Design review: a two-helix minibinder against Myosin-12

The surface covered by the binder was a long helical face of the target, with a short loop strip beside it. It was greasy along its middle, where leucine, isoleucine, methionine, phenylalanine and tyrosine side chains clustered, and it was edged with lysine and glutamate. The target was Myosin-12 from Dorcoceras hygrometricum, and the sequence used may be a single domain of it. Every structure and every binding outcome below was computed, and none was measured.

Target sequence: MADQTGDDEVFDFSNVEFTRDDLVTALNDMVKEYRKLYHSFEEAKAENMSLKSSSIESNSDEFEDIDILKTELSKLQAENEMMKDETSELKAEIEALNQLVSAWNHSSRVLHKLN

Starting binder: SSSSSSSSSEEELLRIILRIARKLARRLGIMQALLENNGVESLEDVAEMAIENMEEAEAAKSILLQ

The binder was 66 residues long. Its helix 1 ran to about position 37 and its helix 2 began at about position 40. Leucines on helix 1 lay against target Leu23, Tyr34 and Leu90, while helix 2 covered target Leu27, Tyr38 and Lys84. This design was the first reference.

1. The first mutant carried A25L on helix 1 and N53Y and E56N on helix 2. Ala25 had made only slight contact with target Met30. Asn53 had hydrogen-bonded to target Tyr34 and Asn80, and Glu56 had hydrogen-bonded to target Thr87 beside Met83 and Lys84. The mutant was expected to be a much weaker binder, and the reference stood. The model could not place it reliably, so no new contacts can be read. Larger side chains at 25 and 53 may have been hard to fit, but the mutations were not separated.

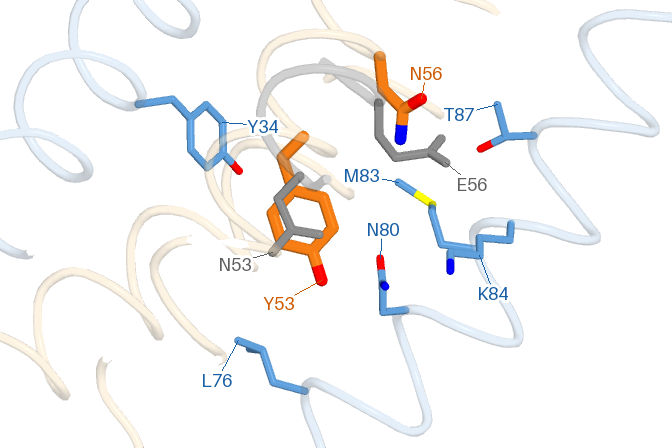
Close-up of N53Y and E56N, with the old side chains in gray, the new ones in orange and target residues, including Tyr34, Asn80 and Thr87, in blue. Throughout, dashed lines are the polar contacts of just the one model drawn; the discussion ignores those that don't recur across predictions.

2. The next mutant combined L24E and R26H on helix 1 with A50W on helix 2. Leu24 had sat against target Met30, Tyr34 and Met83, Arg26 had formed a salt bridge with target Glu72, and Ala50 had touched target Tyr38. The three together were predicted to be strongly damaging, and the reference was kept. No dependable placement emerged. One likely reason is that L24E put a negative charge among nonpolar target side chains.

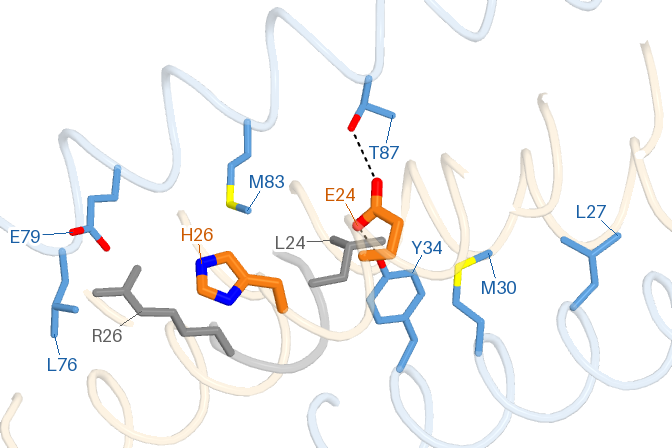
Close-up of L24E and R26H, with target residues including Met30, Tyr34, Leu76 and Met83.

3. This mutant carried E52L and L64T, both on helix 2. Glu52 had paired with target Lys84, and Leu64 had packed against target Leu23 and Val24 while its backbone hydrogen-bonded to target Arg20. The modelled interface deteriorated sharply, leaving the reference as it was. The binder had no settled position to inspect. E52L removed a charge that suited a lysine, and L64T shortened a greasy side chain; either may have contributed.

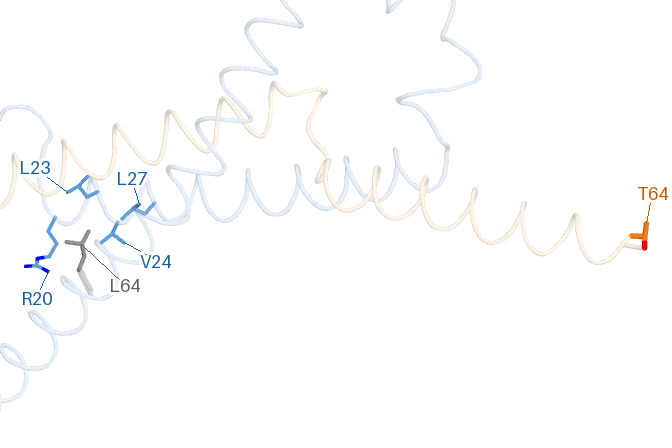
Close-up of L64T, with the variant laid onto the earlier design's pose, near target Arg20, Leu23, Val24 and Leu27.

4. Three helix 2 mutations followed: V46Q, E56D and K61E. Val46 had packed on target Phe41 and Leu73, Glu56 had lain near target Met83, Lys84 and Thr87, and Lys61 had hydrogen-bonded to target Asn28 while covering Val24 and Leu27. The calculation strongly disfavored the set, and the reference did not change. Again the pose was too uncertain to interpret. V46Q probably cost something by placing a polar group against nonpolar neighbors, though its share is unknown.

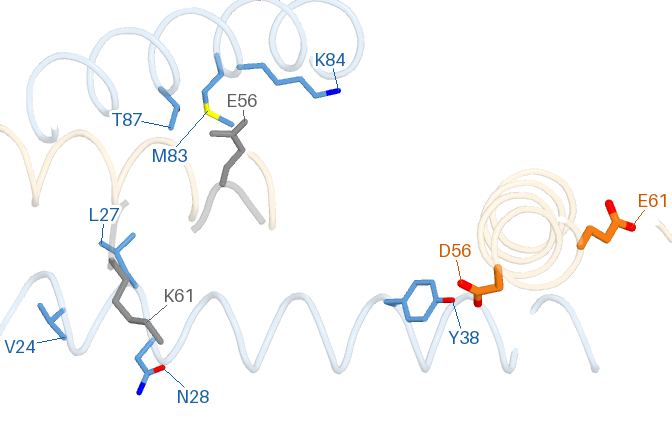
Close-up of K61E and E56D, with the variant laid onto the earlier design's pose, near target Val24, Asn28, Lys84 and Thr87.

5. I16R on helix 1 was combined with V40D and V46G on helix 2. Ile16 had packed on target Leu90, Val40 had only grazed target Phe41, and Val46 had covered target Phe41 and Leu73. The mutant was expected to be a stronger binder, and it became the new reference with all three mutations. Arg16 now paired with target Glu93 and lay along Leu97, Asp40 paired with target Lys52, and Gly46 kept only light contact with Phe41. The binder also shifted, bringing Ser9 onto target Trp104. The two new opposite-charge pairs are a plausible reason, but no single mutation can claim the gain.

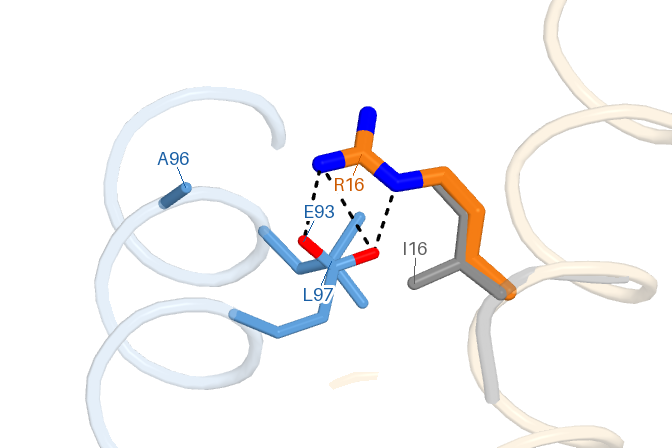
Close-up of I16R, with the old binder laid onto the new pose, near target Glu93, Ala96 and Leu97.

6. L24A and A33F on helix 1 were joined by L64M on helix 2. In the new reference, Leu24 touched target Met30 and Leu90, Ala33 barely met Leu76, and Leu64 covered Leu23 and Val24. The mutant was predicted to be much weaker, so the reference was retained. Ala24 kept its backbone hydrogen bond to target Tyr34 but lost Leu90, Phe33 found little to touch, and Met64 kept its predecessor's contacts. The smaller side chain at 24 may have left the greasy patch less well filled.

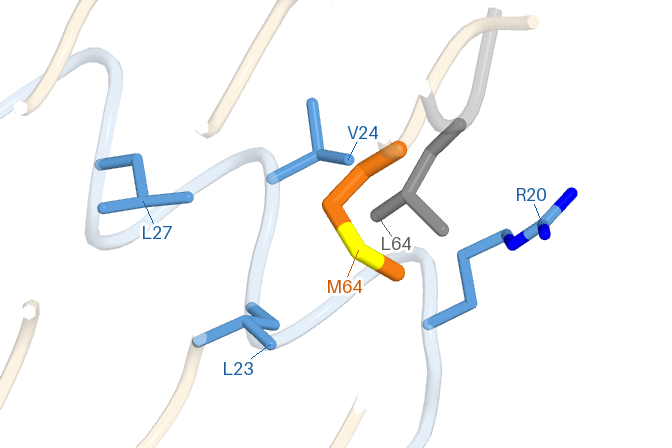
Close-up of L64M, with target residues Arg20, Leu23, Val24 and Leu27.

7. The next set was A50L, I51V and E58Q on helix 2. Ala50 and Ile51 had both rested on target Tyr38, and Glu58 had brushed Val31. Together they were predicted to be tolerated, with no real change, so the reference remained. Leu50 reached target Tyr34, Leu37 and Phe41 as well as Tyr38, Val51 stayed on Tyr38, and Gln58 settled on Val31. Small losses elsewhere, including Leu43 against target Asn48, may have offset the added packing.

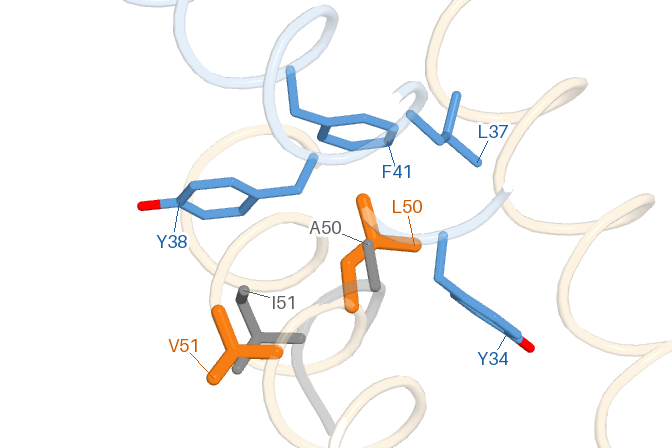
Close-up of A50L and I51V, with target residues Tyr34, Leu37, Tyr38 and Phe41.

8. L28T on helix 1 was tested with S42Y and K61Y on helix 2. Leu28 had packed on target Glu33 and Tyr34, Ser42 had made slight contact with Phe41 and Leu73, and Lys61 had hydrogen-bonded to Asn28. The combination was expected to bind far more weakly and was not carried forward. Its modelled position was unreliable. L28T gave up nonpolar bulk beside a tyrosine, which may have been part of the cost.

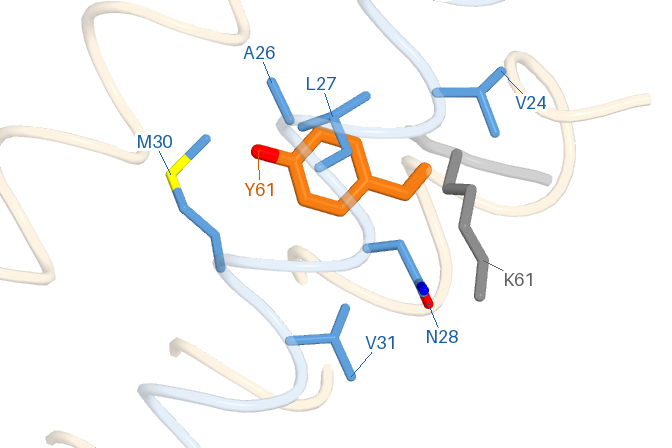
Close-up of K61Y, with the variant laid onto the earlier design's pose, near target Val24, Leu27, Asn28 and Val31.

9. This mutant changed helix 2 at three places: L43N, M49T and I63Y. Leu43 had covered target Phe41, Ala44, Lys45 and Asn48, Met49 had packed on Asn80 and Met83, and Ile63 had lain among Ile94, Leu97, Asn98 and Val101. The calculation heavily disfavored it, and the reference held. Asn43 only skimmed Phe41 and Thr49 had no lasting contact, while Tyr63 gained a hydrogen bond to Asn98 but lost Ile94. The likeliest reason is the loss of nonpolar contact at 43 and 49.

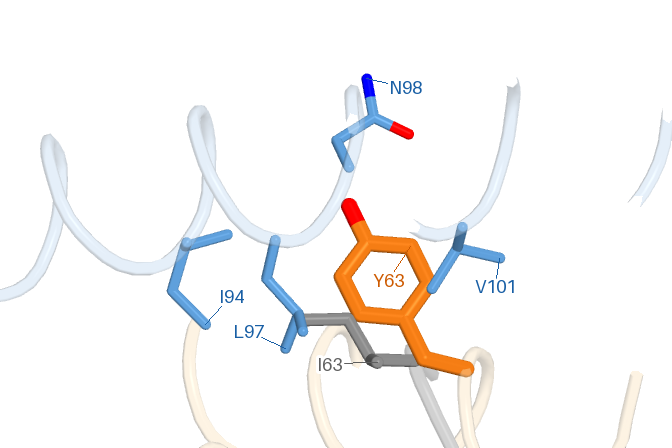
Close-up of I63Y, with target residues Ile94, Leu97, Asn98 and Val101.

10. L13N and L34Y on helix 1 were paired with A47L on helix 2. Leu13 had touched target Val101, Leu34 had touched Leu76, and Ala47 had touched Tyr38. The modelled interface deteriorated, and the reference stayed in place. The pose shifted: Asn13 moved to Ile94, Tyr34 lay among Phe41, Leu69 and Leu73, and Leu47 added Phe41 and Glu42. These wider contacts do not explain the decline, although a polar residue at 13 may have contributed.

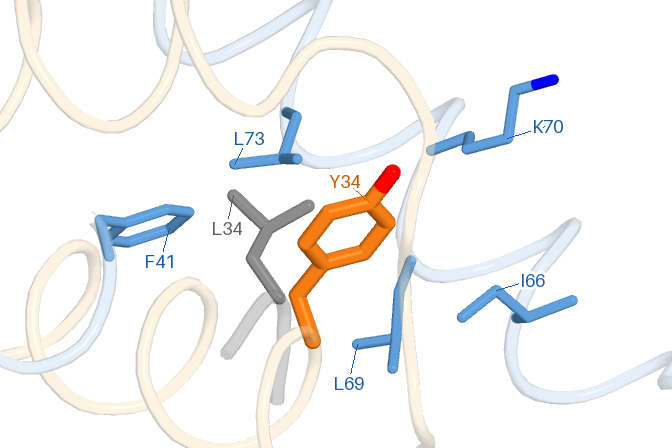
Close-up of L34Y, with the old binder laid onto the new pose, near target Phe41, Ile66, Leu69, Lys70 and Leu73.

11. R16I on helix 1 was combined with E56I on helix 2. Arg16 had paired with target Glu93 and packed on Leu97, while Glu56 had lain on Lys91 and Ile94. The pair was predicted to be harmless, neither better nor worse, and the reference was unchanged. Ile16 kept Leu97 without the salt bridge, and Ile56 met Leu90 and Lys91. Nonpolar contact at 56 may have balanced the lost charge pair at 16.

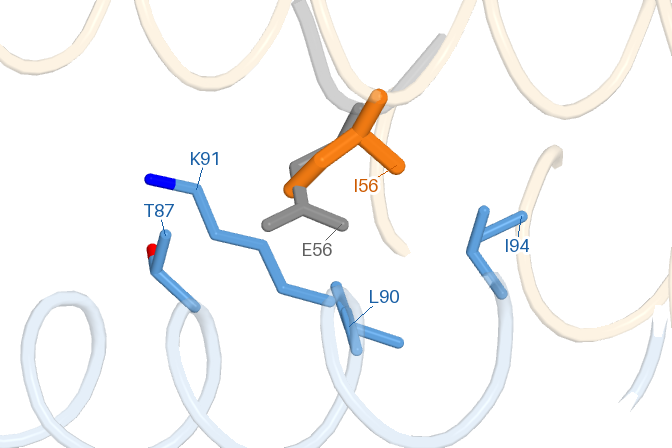
Close-up of E56I, with target residues Thr87, Leu90, Lys91 and Ile94.

12. L13F on helix 1 accompanied M49W on helix 2. Leu13 had packed on target Val101, and Met49 on Asn80 and Met83. The calculation found the two tolerable but no improvement, so neither was carried forward. Phe13 touched Leu97 as well as Val101, and Trp49 lay on Met83 and Lys84. Both replacements remained large and nonpolar, which probably suited these places, but Leu43 lost contact with target Ala44, Lys45 and Asn48.

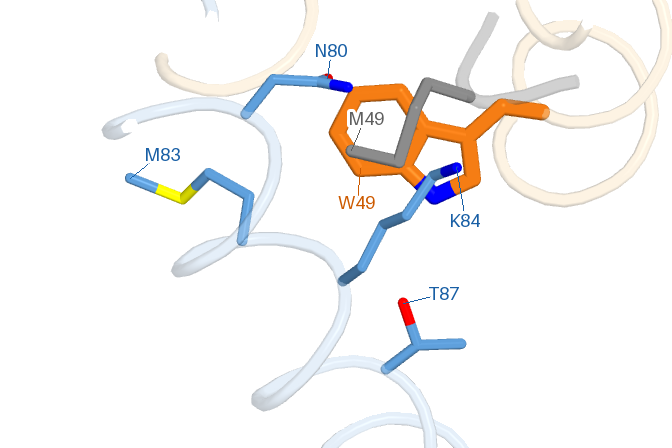
Close-up of M49W, with target residues Asn80, Met83, Lys84 and Thr87.

13. L35M on helix 1 was tried with Q66M at the binder's end. Leu35 had packed on target Ser40 and Phe41, and Gln66 had hydrogen-bonded to Asn98 beside Val101. The mutant was expected to bind about as well as the reference, which was kept. Met35 also reached Leu37 and Ala44, while Met66 packed on Asn98 and Val101 without the hydrogen bond. Nonpolar packing may have compensated for that loss.

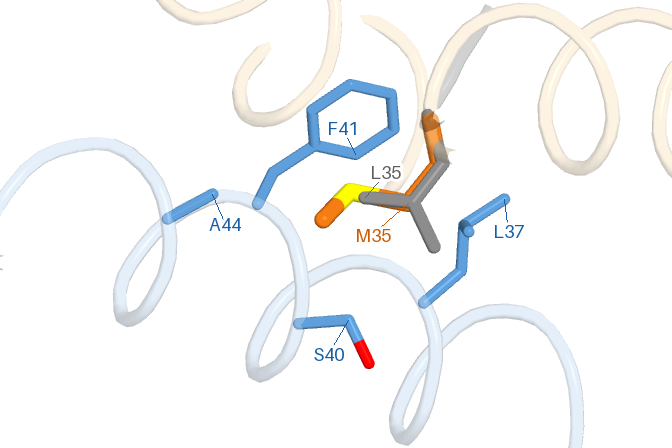
Close-up of L35M, with target residues Leu37, Ser40, Phe41 and Ala44.

14. L35Y on helix 1 came with E44W and M49A on helix 2. Leu35 had rested on target Ser40 and Phe41, Glu44 had paired with Lys45, and Met49 had covered Asn80 and Met83. Together they were predicted to be severely damaging, and the reference survived. The model gave no trustworthy placement. The lost charge pair at 44 and the reduced bulk at 49 are both possible causes.

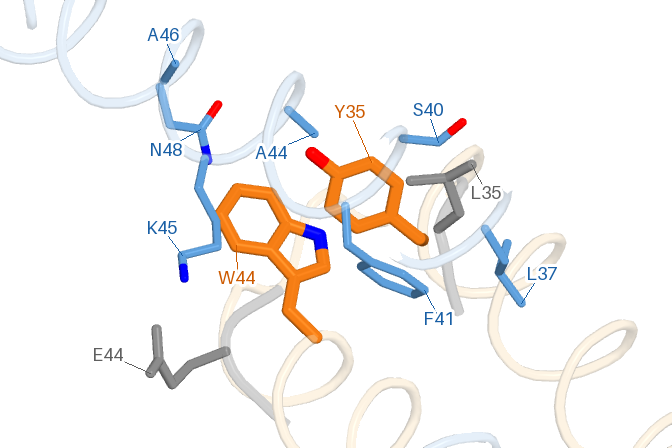
Close-up of L35Y and E44W, with the variant laid onto the earlier design's pose, near target Phe41, Ala44, Lys45 and Asn48.

15. L28Y on helix 1 was joined by E56I on helix 2. Leu28 had packed on target Glu33 and Tyr34, with a backbone hydrogen bond to Tyr34, and Glu56 had touched Lys91 and Ile94. The calculation favored the mutant, and both mutations entered the new reference. Tyr28 kept those contacts, added Leu37 and hydrogen-bonded to Glu33; Ile56 added Leu90. An aromatic side chain that could also hydrogen-bond probably suited this mixed patch. E56I had brought no gain beside R16I, but its share here was not isolated.

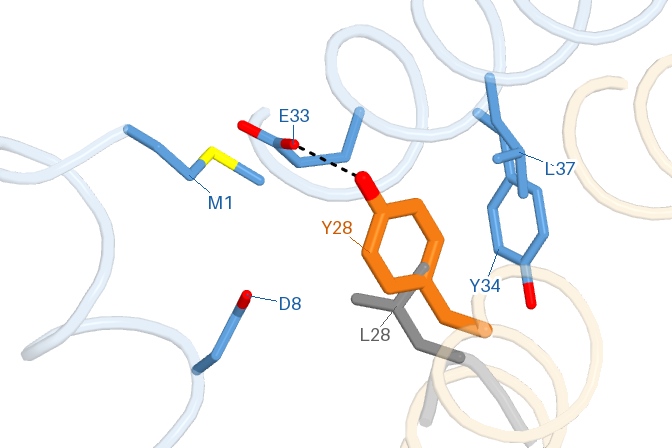
Close-up of L28Y, with target residues Met1, Asp8, Glu33, Tyr34 and Leu37.

16. A21F on helix 1 was combined with K61R on helix 2. Ala21 had only lightly touched target Phe11, Leu27 and Met30, and Lys61 had hydrogen-bonded to Asn28 while packing on Val24 and Leu27. The mutant was predicted to be harmless but no stronger, so the reference was not replaced. Phe21 packed on Ala26, Leu27 and Met30, and Arg61 kept Leu27 and the Asn28 hydrogen bond. Preserving the positive charge at 61 may explain why that change was accepted.

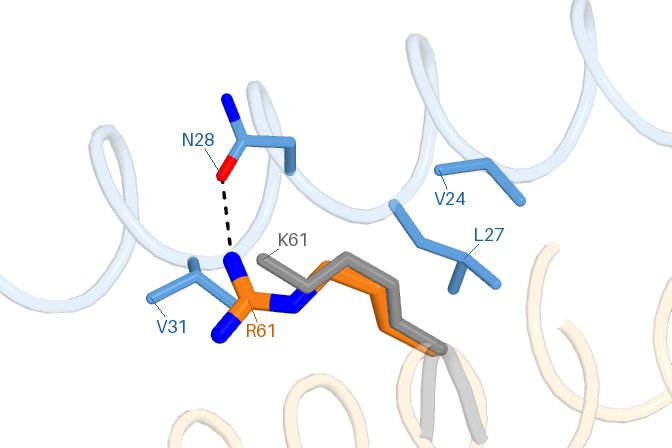
Close-up of K61R, with target residues Val24, Leu27, Asn28 and Val31.

17. R27N and N37E on helix 1 were tested with A47R on helix 2. Arg27 had paired with target Glu86, hydrogen-bonded to Thr87 and the backbone of Met83, and packed on Leu90. Asn37 had barely met Leu76, and Ala47 had touched Tyr38. The mutant was predicted to be advantageous, and all three mutations were adopted. Asn27 kept only Met83, Glu37 lay against Leu73 and Leu76, and Arg47 packed on Tyr38 and Phe41 while pairing with Glu42, despite nearby Lys45. That new charge pair is a plausible source of the gain; the losses at 27 do not explain it.

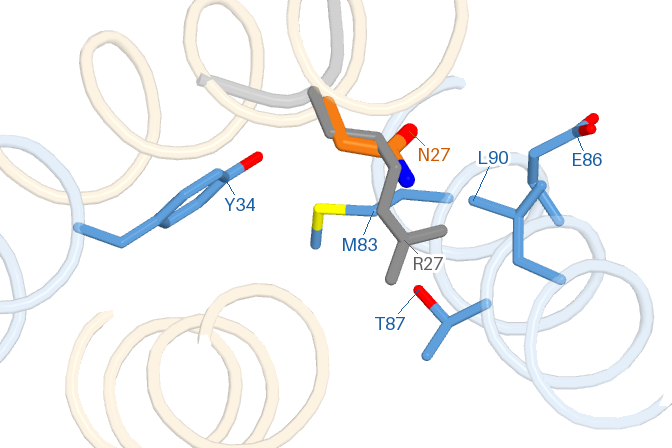
Close-up of R27N, with target residues Tyr34, Met83, Glu86, Thr87 and Leu90.

The last reference was the best overall and was expected to be a far stronger binder than the starting design. It carried I16R, R27N, L28Y, N37E, V40D, V46G, A47R and E56I.

Final binder: SSSSSSSSSEEELLRRILRIARKLARNYGIMQALLEENGDESLEDGREMAIENMEIAEAAKSILLQ

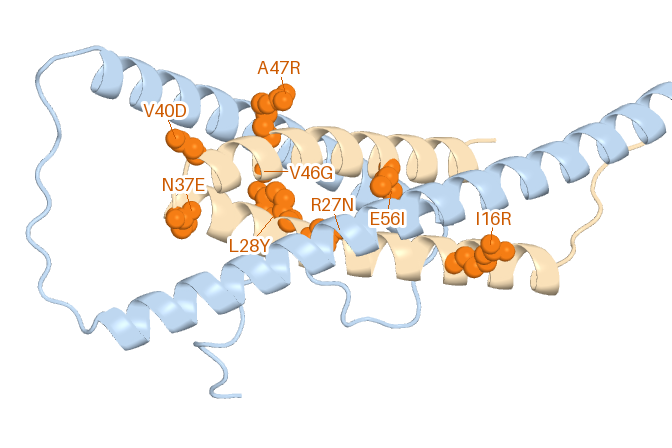
The whole final complex, with the target in pale blue, the binder in pale orange and the side chains that differ from the start shown as orange spheres.

The predictions favored a binder with a nonpolar core and charges matched at its edges. On helix 1, Leu24 belonged against target Met30, Tyr34 and Leu90; both glutamate and alanine there came in much weaker mutants. Position 28 favored tyrosine, near Glu33 and Tyr34, over threonine. Position 35 accepted leucine or methionine against Phe41, and position 13 accepted leucine or phenylalanine.

On helix 2, position 49 called for a large nonpolar side chain near Met83: methionine and tryptophan were accepted, while threonine and alanine came in much weaker mutants. Leu43 and Leu64 were best left alone. Position 56 suited isoleucine beside Leu90 and Ile94, and position 61 suited lysine or arginine near Asn28. Arg47 and Asp40 offered useful charge partners for target Glu42 and Lys52. Arg16 paired with Glu93, yet isoleucine was tolerated there alongside E56I.

The choices to avoid were acidic or shortened side chains in the greasy center, and loss of charges that already faced an opposite partner, though R27N showed that such a loss could be absorbed. Extra bulk was no safe route either, since added contact did not always bring a predicted gain. Most mutations were tested in groups, so these remain leanings about positions, not proven effects of single residues.